Researcher: The target is a bacterial HTH hxlR-type domain-containing protein: MASFDLLGRRWTLRIVCELSKEPLGFSELRRRASNMSKSVLSLRLHELVEAKVVHRDEASSAYSLTPLGKSLYLALEPLFTWSNEWAAALGADPDDSHHSEPA
The starting minibinder is: PLRFSRAEVVDVLDVYLEYYVLPRRSGASEEEIRRNREKGEAELEHLAEEEGSRAAAALLKLLRQ

The predicted pose of the binder on its target:
């Protein structure tokens, strides 16, 4: 039920983005994600673990992306590429390794 | 040259999805849609002003047109 709407909830993709860099504990993840509320972070992490996107290591209490979570992050690459096109359209540098078609 | 960091992009996407897209998709009332848009605008303003998000500033301009 909640898992479908999860990807559209505030902080969900930010958490995925931060964990793509390295596994992180709760406190460090919170700090890297703009010190979001502890209760919101706890809820999002629970939902992401339940959805099998994130794994919590019991011994270290660190969170990491599962293979599914890494696949989700990779699925965002076209969006990151497009964002450079958006920046270019707003009068920025058109440096983009994958051109969105101008026509 | 203007570029958006990956954190900037996902933050803006998250705000847009939660406050602008999900309410309509879930059949929210017009009052609830308006309330969510107010929250989304406040969140984008925070990202632009307090976090320095250029992507949030840009989206905010588009949404206010």
């Amino acid at each position: 039920m909640a898992s479908f709407d999860l990807l559209g909830r505030r902080w969900t993709l930010r958490i995925v983005c931060e964990l793509s860099k390295e596994p992180l504990g709760f406190s460090e993840l919170r700090r890297r994600a703009s010190n979001m509320s502890k209760s919101v972070l706890s809820l999002r992490l629970h939902e992401l673990v339940e959805a099998k996107v994130v794994h919590r290591d019991e011994a270290s209490s660190a969170y990491s992306l599962t293979p599914l979570g890494k696949s989700l992050y990779l699925a965002l690459e076209p969006l990151f590429t497009w964002s450079n096109e958006w920046a270019a359209a707003l009068g920025a540098d058109p440096d983009d390794s994958h051109h969105s078609e101008p026509a | 040259p203007l570029r958006f960091s990956r954190a900037e992009v996902v933050d803006v996407l998250d705000v847009y999805l939660e406050y602008y897209v999900l309410p309509r998709r879930s059949g929210a009332s017009e009052e609830e849609i308006r309330r969510n848009r107010e929250k989304g605008e406040a969140e984008l303003e925070h990202l632009a002003e307090e976090e320095g998000s250029r992507a949030a500033a840009a989206l905010l301009k588009l949404l206010r047109q």
Where do they meet?

Modeller: The binder's first helix lies along target Gly8 to Arg14, an arginine-rich stretch where a loop enters a helix. Its opening loop and third helix meet a more hydrophobic patch around target Trp86 and Ala87. All structures and outcomes here are computed predictions, plausible but unconfirmed by measurement. Each mutant is compared with the template, the best design so far.

Researcher: What happens on changing binder leucine 2 to glycine, arginine 3 to leucine, glutamate 18 to alanine and leucine 59 to methionine?

Modeller: That is predicted to be severely damaging. In the first helix, Ala18 lacks the carboxylate that pairs with target Arg9 and Arg44. The opening loop also loses its salt bridge to target Asp95, so the blame may be shared.

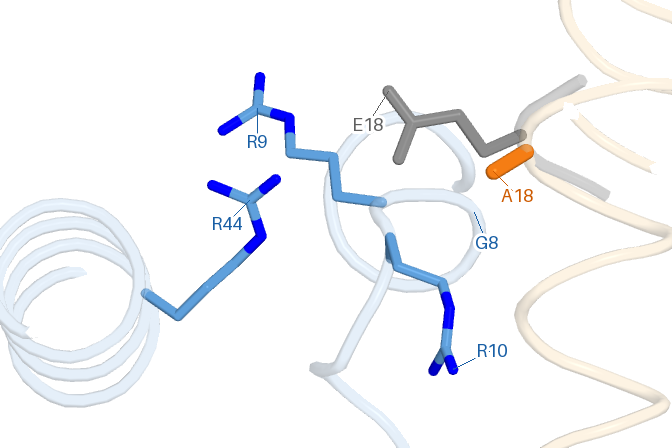
Glutamate 18 to alanine near target Arg9 and Arg44, with the old side chain gray, the new orange and target residues blue. Here and below, any dashes link polar atoms that lie close in one sampled model; the discussion ignores those that don't recur across predictions.

Researcher: And aspartate 14 to arginine, glutamate 18 to histidine, arginine 25 to tyrosine and alanine 55 to leucine?

Modeller: These are predicted to diminish binding greatly, and no reliable placement emerges. The template's Asp14 hydrogen-bonds to the target backbone from Trp11 to Arg14. Acids suit such helix starts, whereas arginine probably meets repulsion.

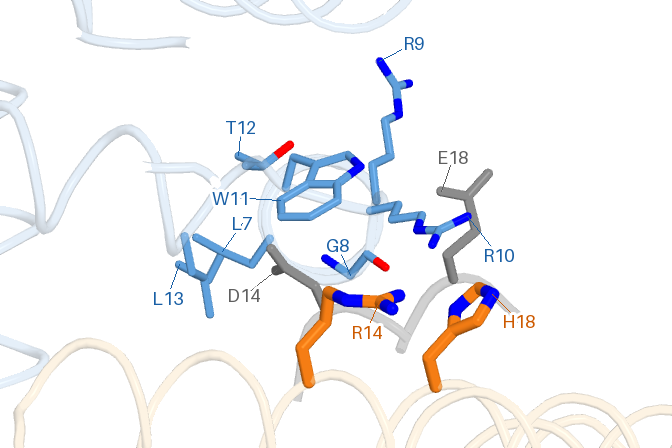
Aspartate 14 to arginine and glutamate 18 to histidine, beside target Leu7 through Leu13.

Researcher: What about phenylalanine 4 to arginine with arginine 6 to methionine?

Modeller: The pair is predicted to be highly damaging, leaving the binder's position uncertain. It removes the loop's aromatic ring from target Trp86 and Ala87, and the first-helix charge that pairs with target Glu77. Either could matter.

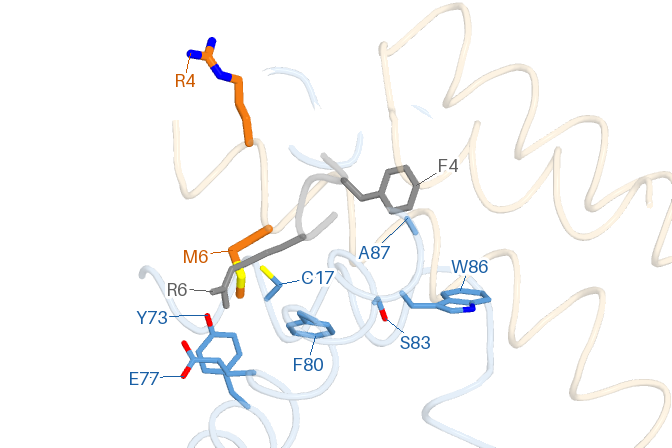
Phenylalanine 4 to arginine and arginine 6 to methionine, with target Glu77, Phe80 and Trp86.

Researcher: Leucine 2 to alanine, glutamate 43 to glutamine, leucine 47 to arginine and leucine 62 to asparagine?

Modeller: Predicted binding diminishes sharply, with no dependable structure to inspect. The second helix loses an acid and gains a positive charge near target Arg10, while leucines touching target Ala87 and Trp86 disappear. Both changes plausibly hurt.

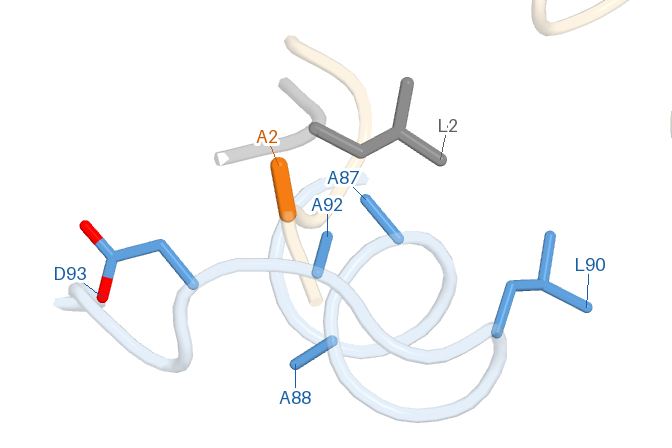
Leucine 2 to alanine, overlaid on the template's pose near target Ala87 and Ala92.

Researcher: How does leucine 13 to tryptophan fare with alanine 55 to phenylalanine?

Modeller: This mutant is predicted to be very damaging. Binder Trp13 leaves target Leu13 for Leu79 and Trp82. Binder Phe55 reaches target Trp86, which binder Phe4 abandons. The large rings may crowd the interface together.

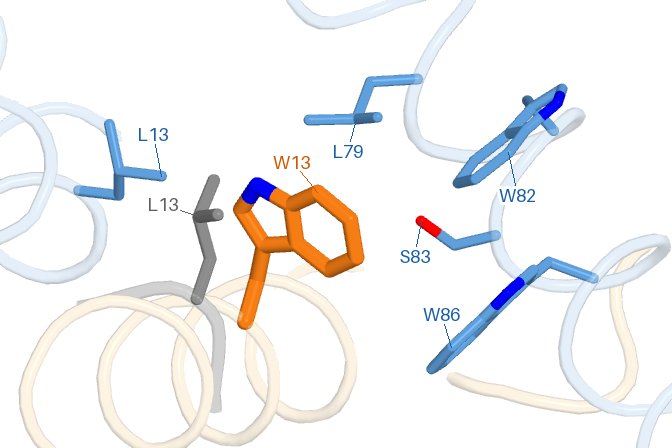
Leucine 13 to tryptophan among target Leu13, Leu79 and Trp82.

Researcher: Leucine 2 to methionine, phenylalanine 4 to methionine, alanine 7 to serine and glutamate 51 to glycine?

Modeller: Together they are predicted to diminish binding markedly. Binder Ser7 gains a hydrogen bond to target Glu18, but the loop methionines rest only against target Ala87. Reduced packing may outweigh that polar gain.

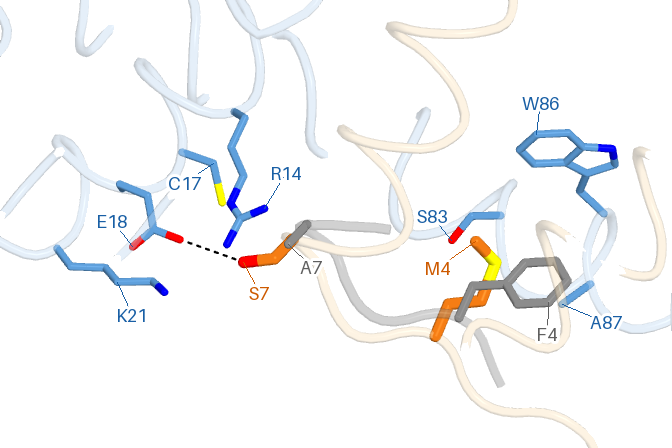
Phenylalanine 4 to methionine and alanine 7 to serine, with target Glu18, Trp86 and Ala87.

Researcher: Take phenylalanine 4 to leucine, arginine 6 to aspartate, leucine 22 to isoleucine and alanine 58 to valine.

Modeller: The prediction is strongly damaging. Binder Asp6 still touches target Tyr73 and Phe80, but an acid cannot form the salt bridge to target Glu77. Binder Leu4 also misses target Trp86.

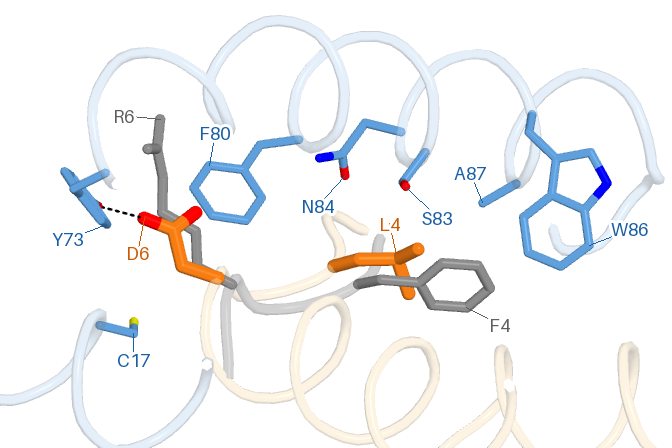
Phenylalanine 4 to leucine and arginine 6 to aspartate, with target Tyr73, Phe80 and Trp86.

Researcher: What of proline 1 to serine, valine 10 to alanine, serine 26 to lysine and alanine 55 to phenylalanine?

Modeller: This is predicted to be advantageous and becomes the template. The smaller binder Ala10 keeps target Leu13 and Arg14 but releases Cys17 and Phe80. The binder shifts, its third-helix Phe55 covering target Trp86 and Ala87, and its loop backbone bonding to target Asn84. Phe55 also appears in a damaging mutant, so its value probably depends on its neighbours. The gain comes despite binder Lys26 approaching the like-charged target Arg9.

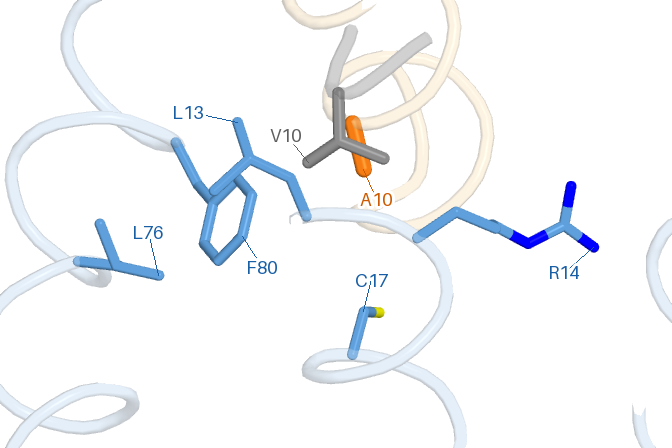
Valine 10 to alanine beside target Leu13, Arg14, Cys17 and Phe80.

Researcher: Arginine 3 to valine with aspartate 14 to glutamine?

Modeller: Binding is predicted to diminish steeply. Binder Gln14 still hydrogen-bonds to the target backbone, suggesting that such bonds cannot replace aspartate's charge and short reach. Binder Val3 also loses contact with target Pro94.

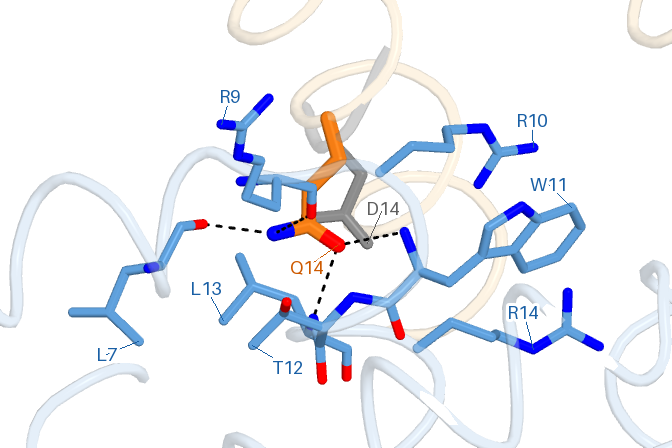
Aspartate 14 to glutamine against target Arg9 through Arg14.

Researcher: And leucine 2 to glycine with histidine 46 to tyrosine?

Modeller: These substitutions are predicted to boost binding, and both carry forward. Binder Gly2 gives up packing around target Phe80, while second-helix Tyr46 retains target Asn35. Binder Glu8 and Arg54 now reach Ser97 and Asp96, respectively, in the target's tail. A more flexible loop may permit this, though glycine's effect is not isolated.

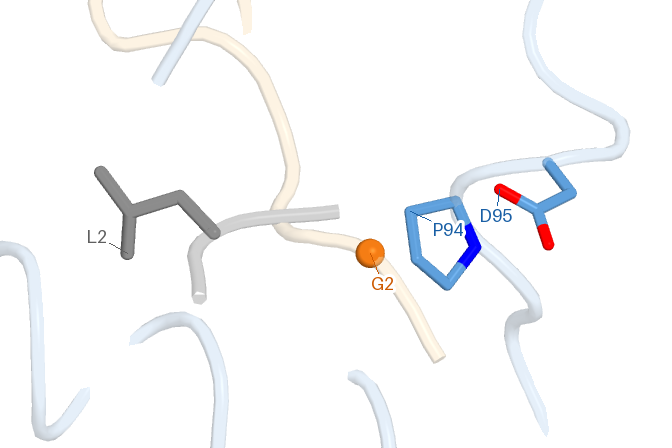
Leucine 2 to glycine near target Pro94 and Asp95, with the old binder overlaid on the new pose.

Researcher: Glycine 2 to proline, arginine 54 to glutamate, phenylalanine 55 to alanine and lysine 61 to arginine?

Modeller: That set is predicted to be damaging. The binder shifts, its Ala55 only grazes target Trp86, and its Glu54 lets go of the target's tail, perhaps repelled by Asp96 there.

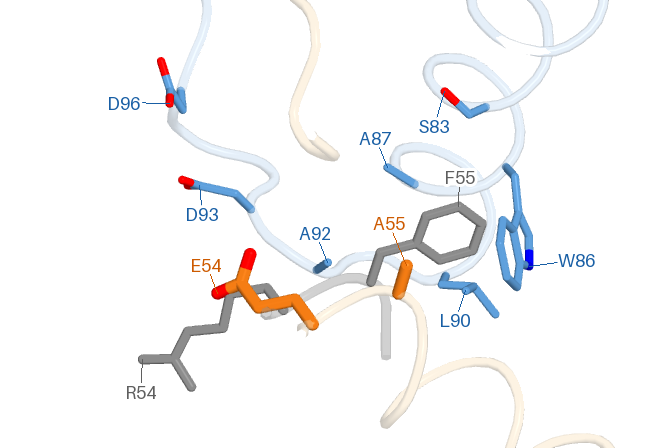
Phenylalanine 55 to alanine and arginine 54 to glutamate, with target Trp86, Ala87 and Asp96.

Researcher: How about serine 1 to lysine and glutamate 18 to lysine?

Modeller: They are predicted to diminish binding drastically. Position 1 hardly engages the target either way, so the likelier cause is charge reversal at 18, which breaks the salt bridges to target Arg9 and Arg44.

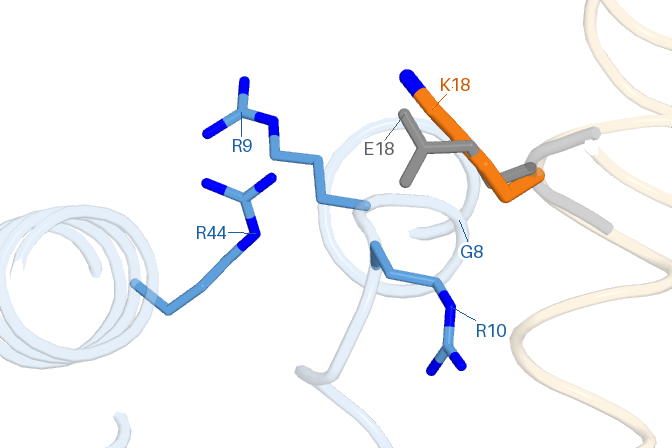
Glutamate 18 to lysine near target Arg9, Arg10 and Arg44.

Researcher: Valine 9 to isoleucine with leucine 22 to methionine?

Modeller: This is predicted to be tolerated, with essentially no change, so the template stays. In the first helix, Ile9 adds contact with target Ser83 while Met22 loosens from target Gly8. The effects may cancel, or both be negligible.

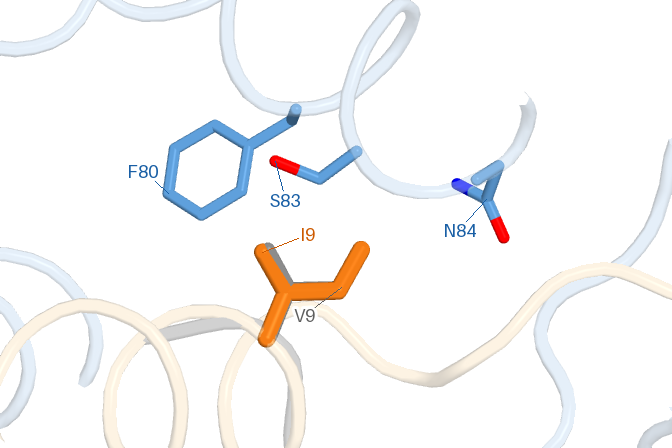
Valine 9 to isoleucine beside target Phe80 and Ser83.

Researcher: What about arginine 3 to glutamate, valine 9 to isoleucine, arginine 54 to alanine and leucine 62 to glutamine?

Modeller: The combination is predicted to boost binding and becomes the template. Binder Ile9 again reaches target Ser83, and binder Leu13 and Ala58 gain target Trp86 and Ala92, respectively. Binder Ala54 keeps the bond to target Ser97, which needs only its backbone. Positions 3 and 62 keep their partners, so contacts do not clearly explain the gain.

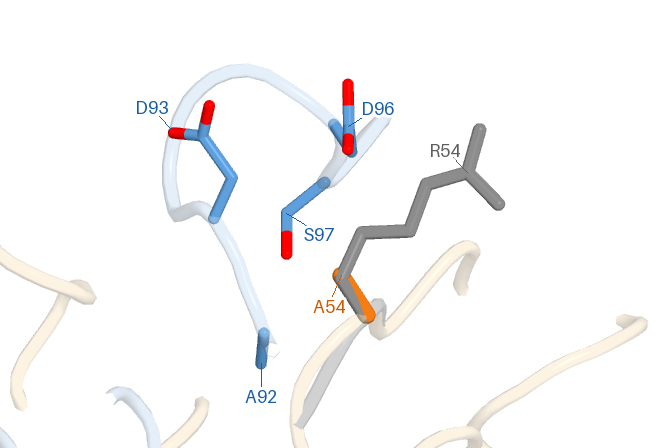
Arginine 54 to alanine near target Asp96 and Ser97.

Researcher: Phenylalanine 4 to tyrosine, leucine 17 to alanine, alanine 58 to proline and leucine 59 to phenylalanine?

Modeller: Here predicted binding diminishes. Binder Tyr4 preserves most loop contacts, but Pro58 and Phe59 both lose target Leu90. Proline may also distort the third helix.

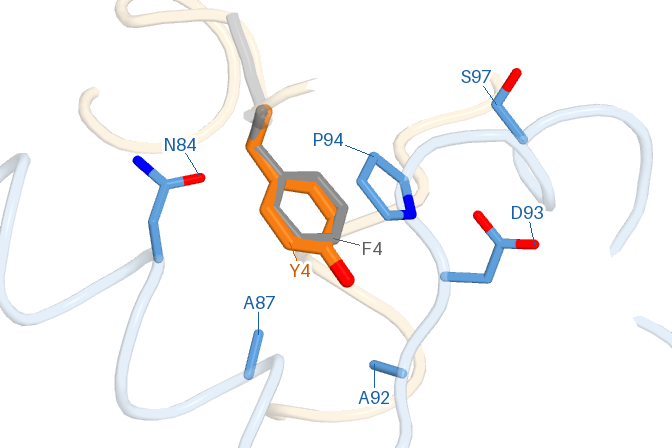
Phenylalanine 4 to tyrosine among target Asn84, Ala87 and Pro94.

Researcher: Arginine 6 to tyrosine, isoleucine 9 to threonine, aspartate 14 to glutamate and phenylalanine 55 to methionine?

Modeller: A severely damaging effect is predicted. Binder Glu14 and Met55 retain their predecessors' contacts, but Tyr6 loses the salt bridge to target Glu77 and Thr9 leaves target Phe80. Those losses may be responsible, although the longer acid could also fit poorly.

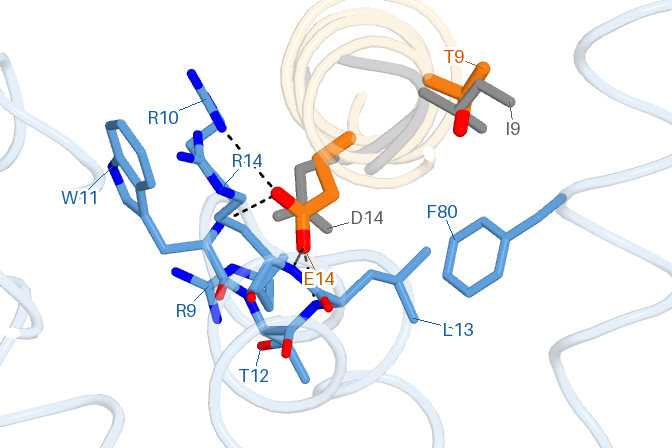
Aspartate 14 to glutamate and isoleucine 9 to threonine, with target Arg10, Leu13 and Phe80.

Researcher: And glutamate 3 to glutamine, aspartate 11 to proline, alanine 54 to phenylalanine and alanine 58 to methionine?

Modeller: This mutant is predicted to diminish binding greatly. Binder Pro11 forfeits salt bridges to target Arg10 and Arg14 and probably strains the first helix. Binder Phe54 also loses target Asp96.

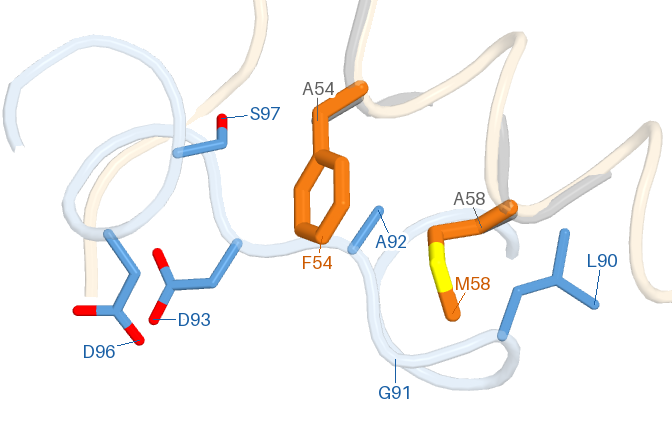
Alanine 54 to phenylalanine and alanine 58 to methionine, with target Leu90, Asp96 and Ser97.

Researcher: Which design is best overall?

Modeller: The current template, carrying Ser1, Gly2, Glu3, Ile9, Ala10, Lys26, Tyr46, Ala54, Phe55 and Gln62, is predicted to bind far better than the start, with a confidently modelled interface: SGEFSRAEIADVLDVYLEYYVLPRRKGASEEEIRRNREKGEAELEYLAEEEGSAFAAALLKQLRQ

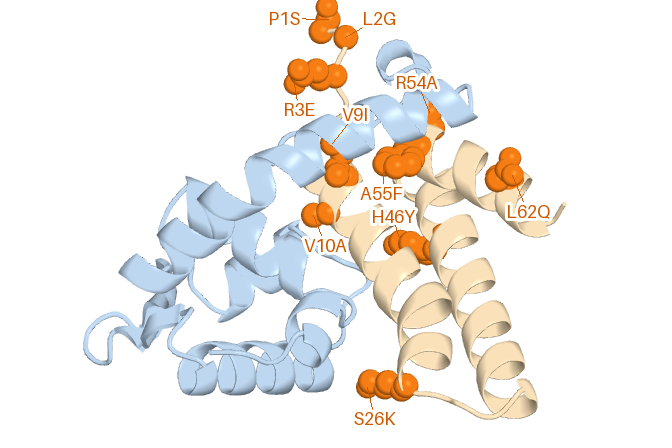
The final complex, with the target pale blue, the binder pale orange and side chains differing from the start as orange spheres.

Researcher: What does this target want from a binder?

Modeller: The predictions favor acids along the binder's first helix: Asp11 for target Arg10 and Arg14, Asp14 for the backbone at the target's helix start, and Glu18 for target Arg9 and Arg44. Binder Arg6 supplies the opposite charge for target Glu77.

They also favor aromatic Phe4 and Phe55 around target Ala87, valine or isoleucine at 9 against target Phe80, and Leu13 and Leu59 against target Trp86, with small residues at binder positions 2, 10, 54 and 58. They disfavor neutralizing or reversing those key charges, removing the rings, and putting proline inside helices. Because the substitutions come in groups, each single-position preference remains an inference.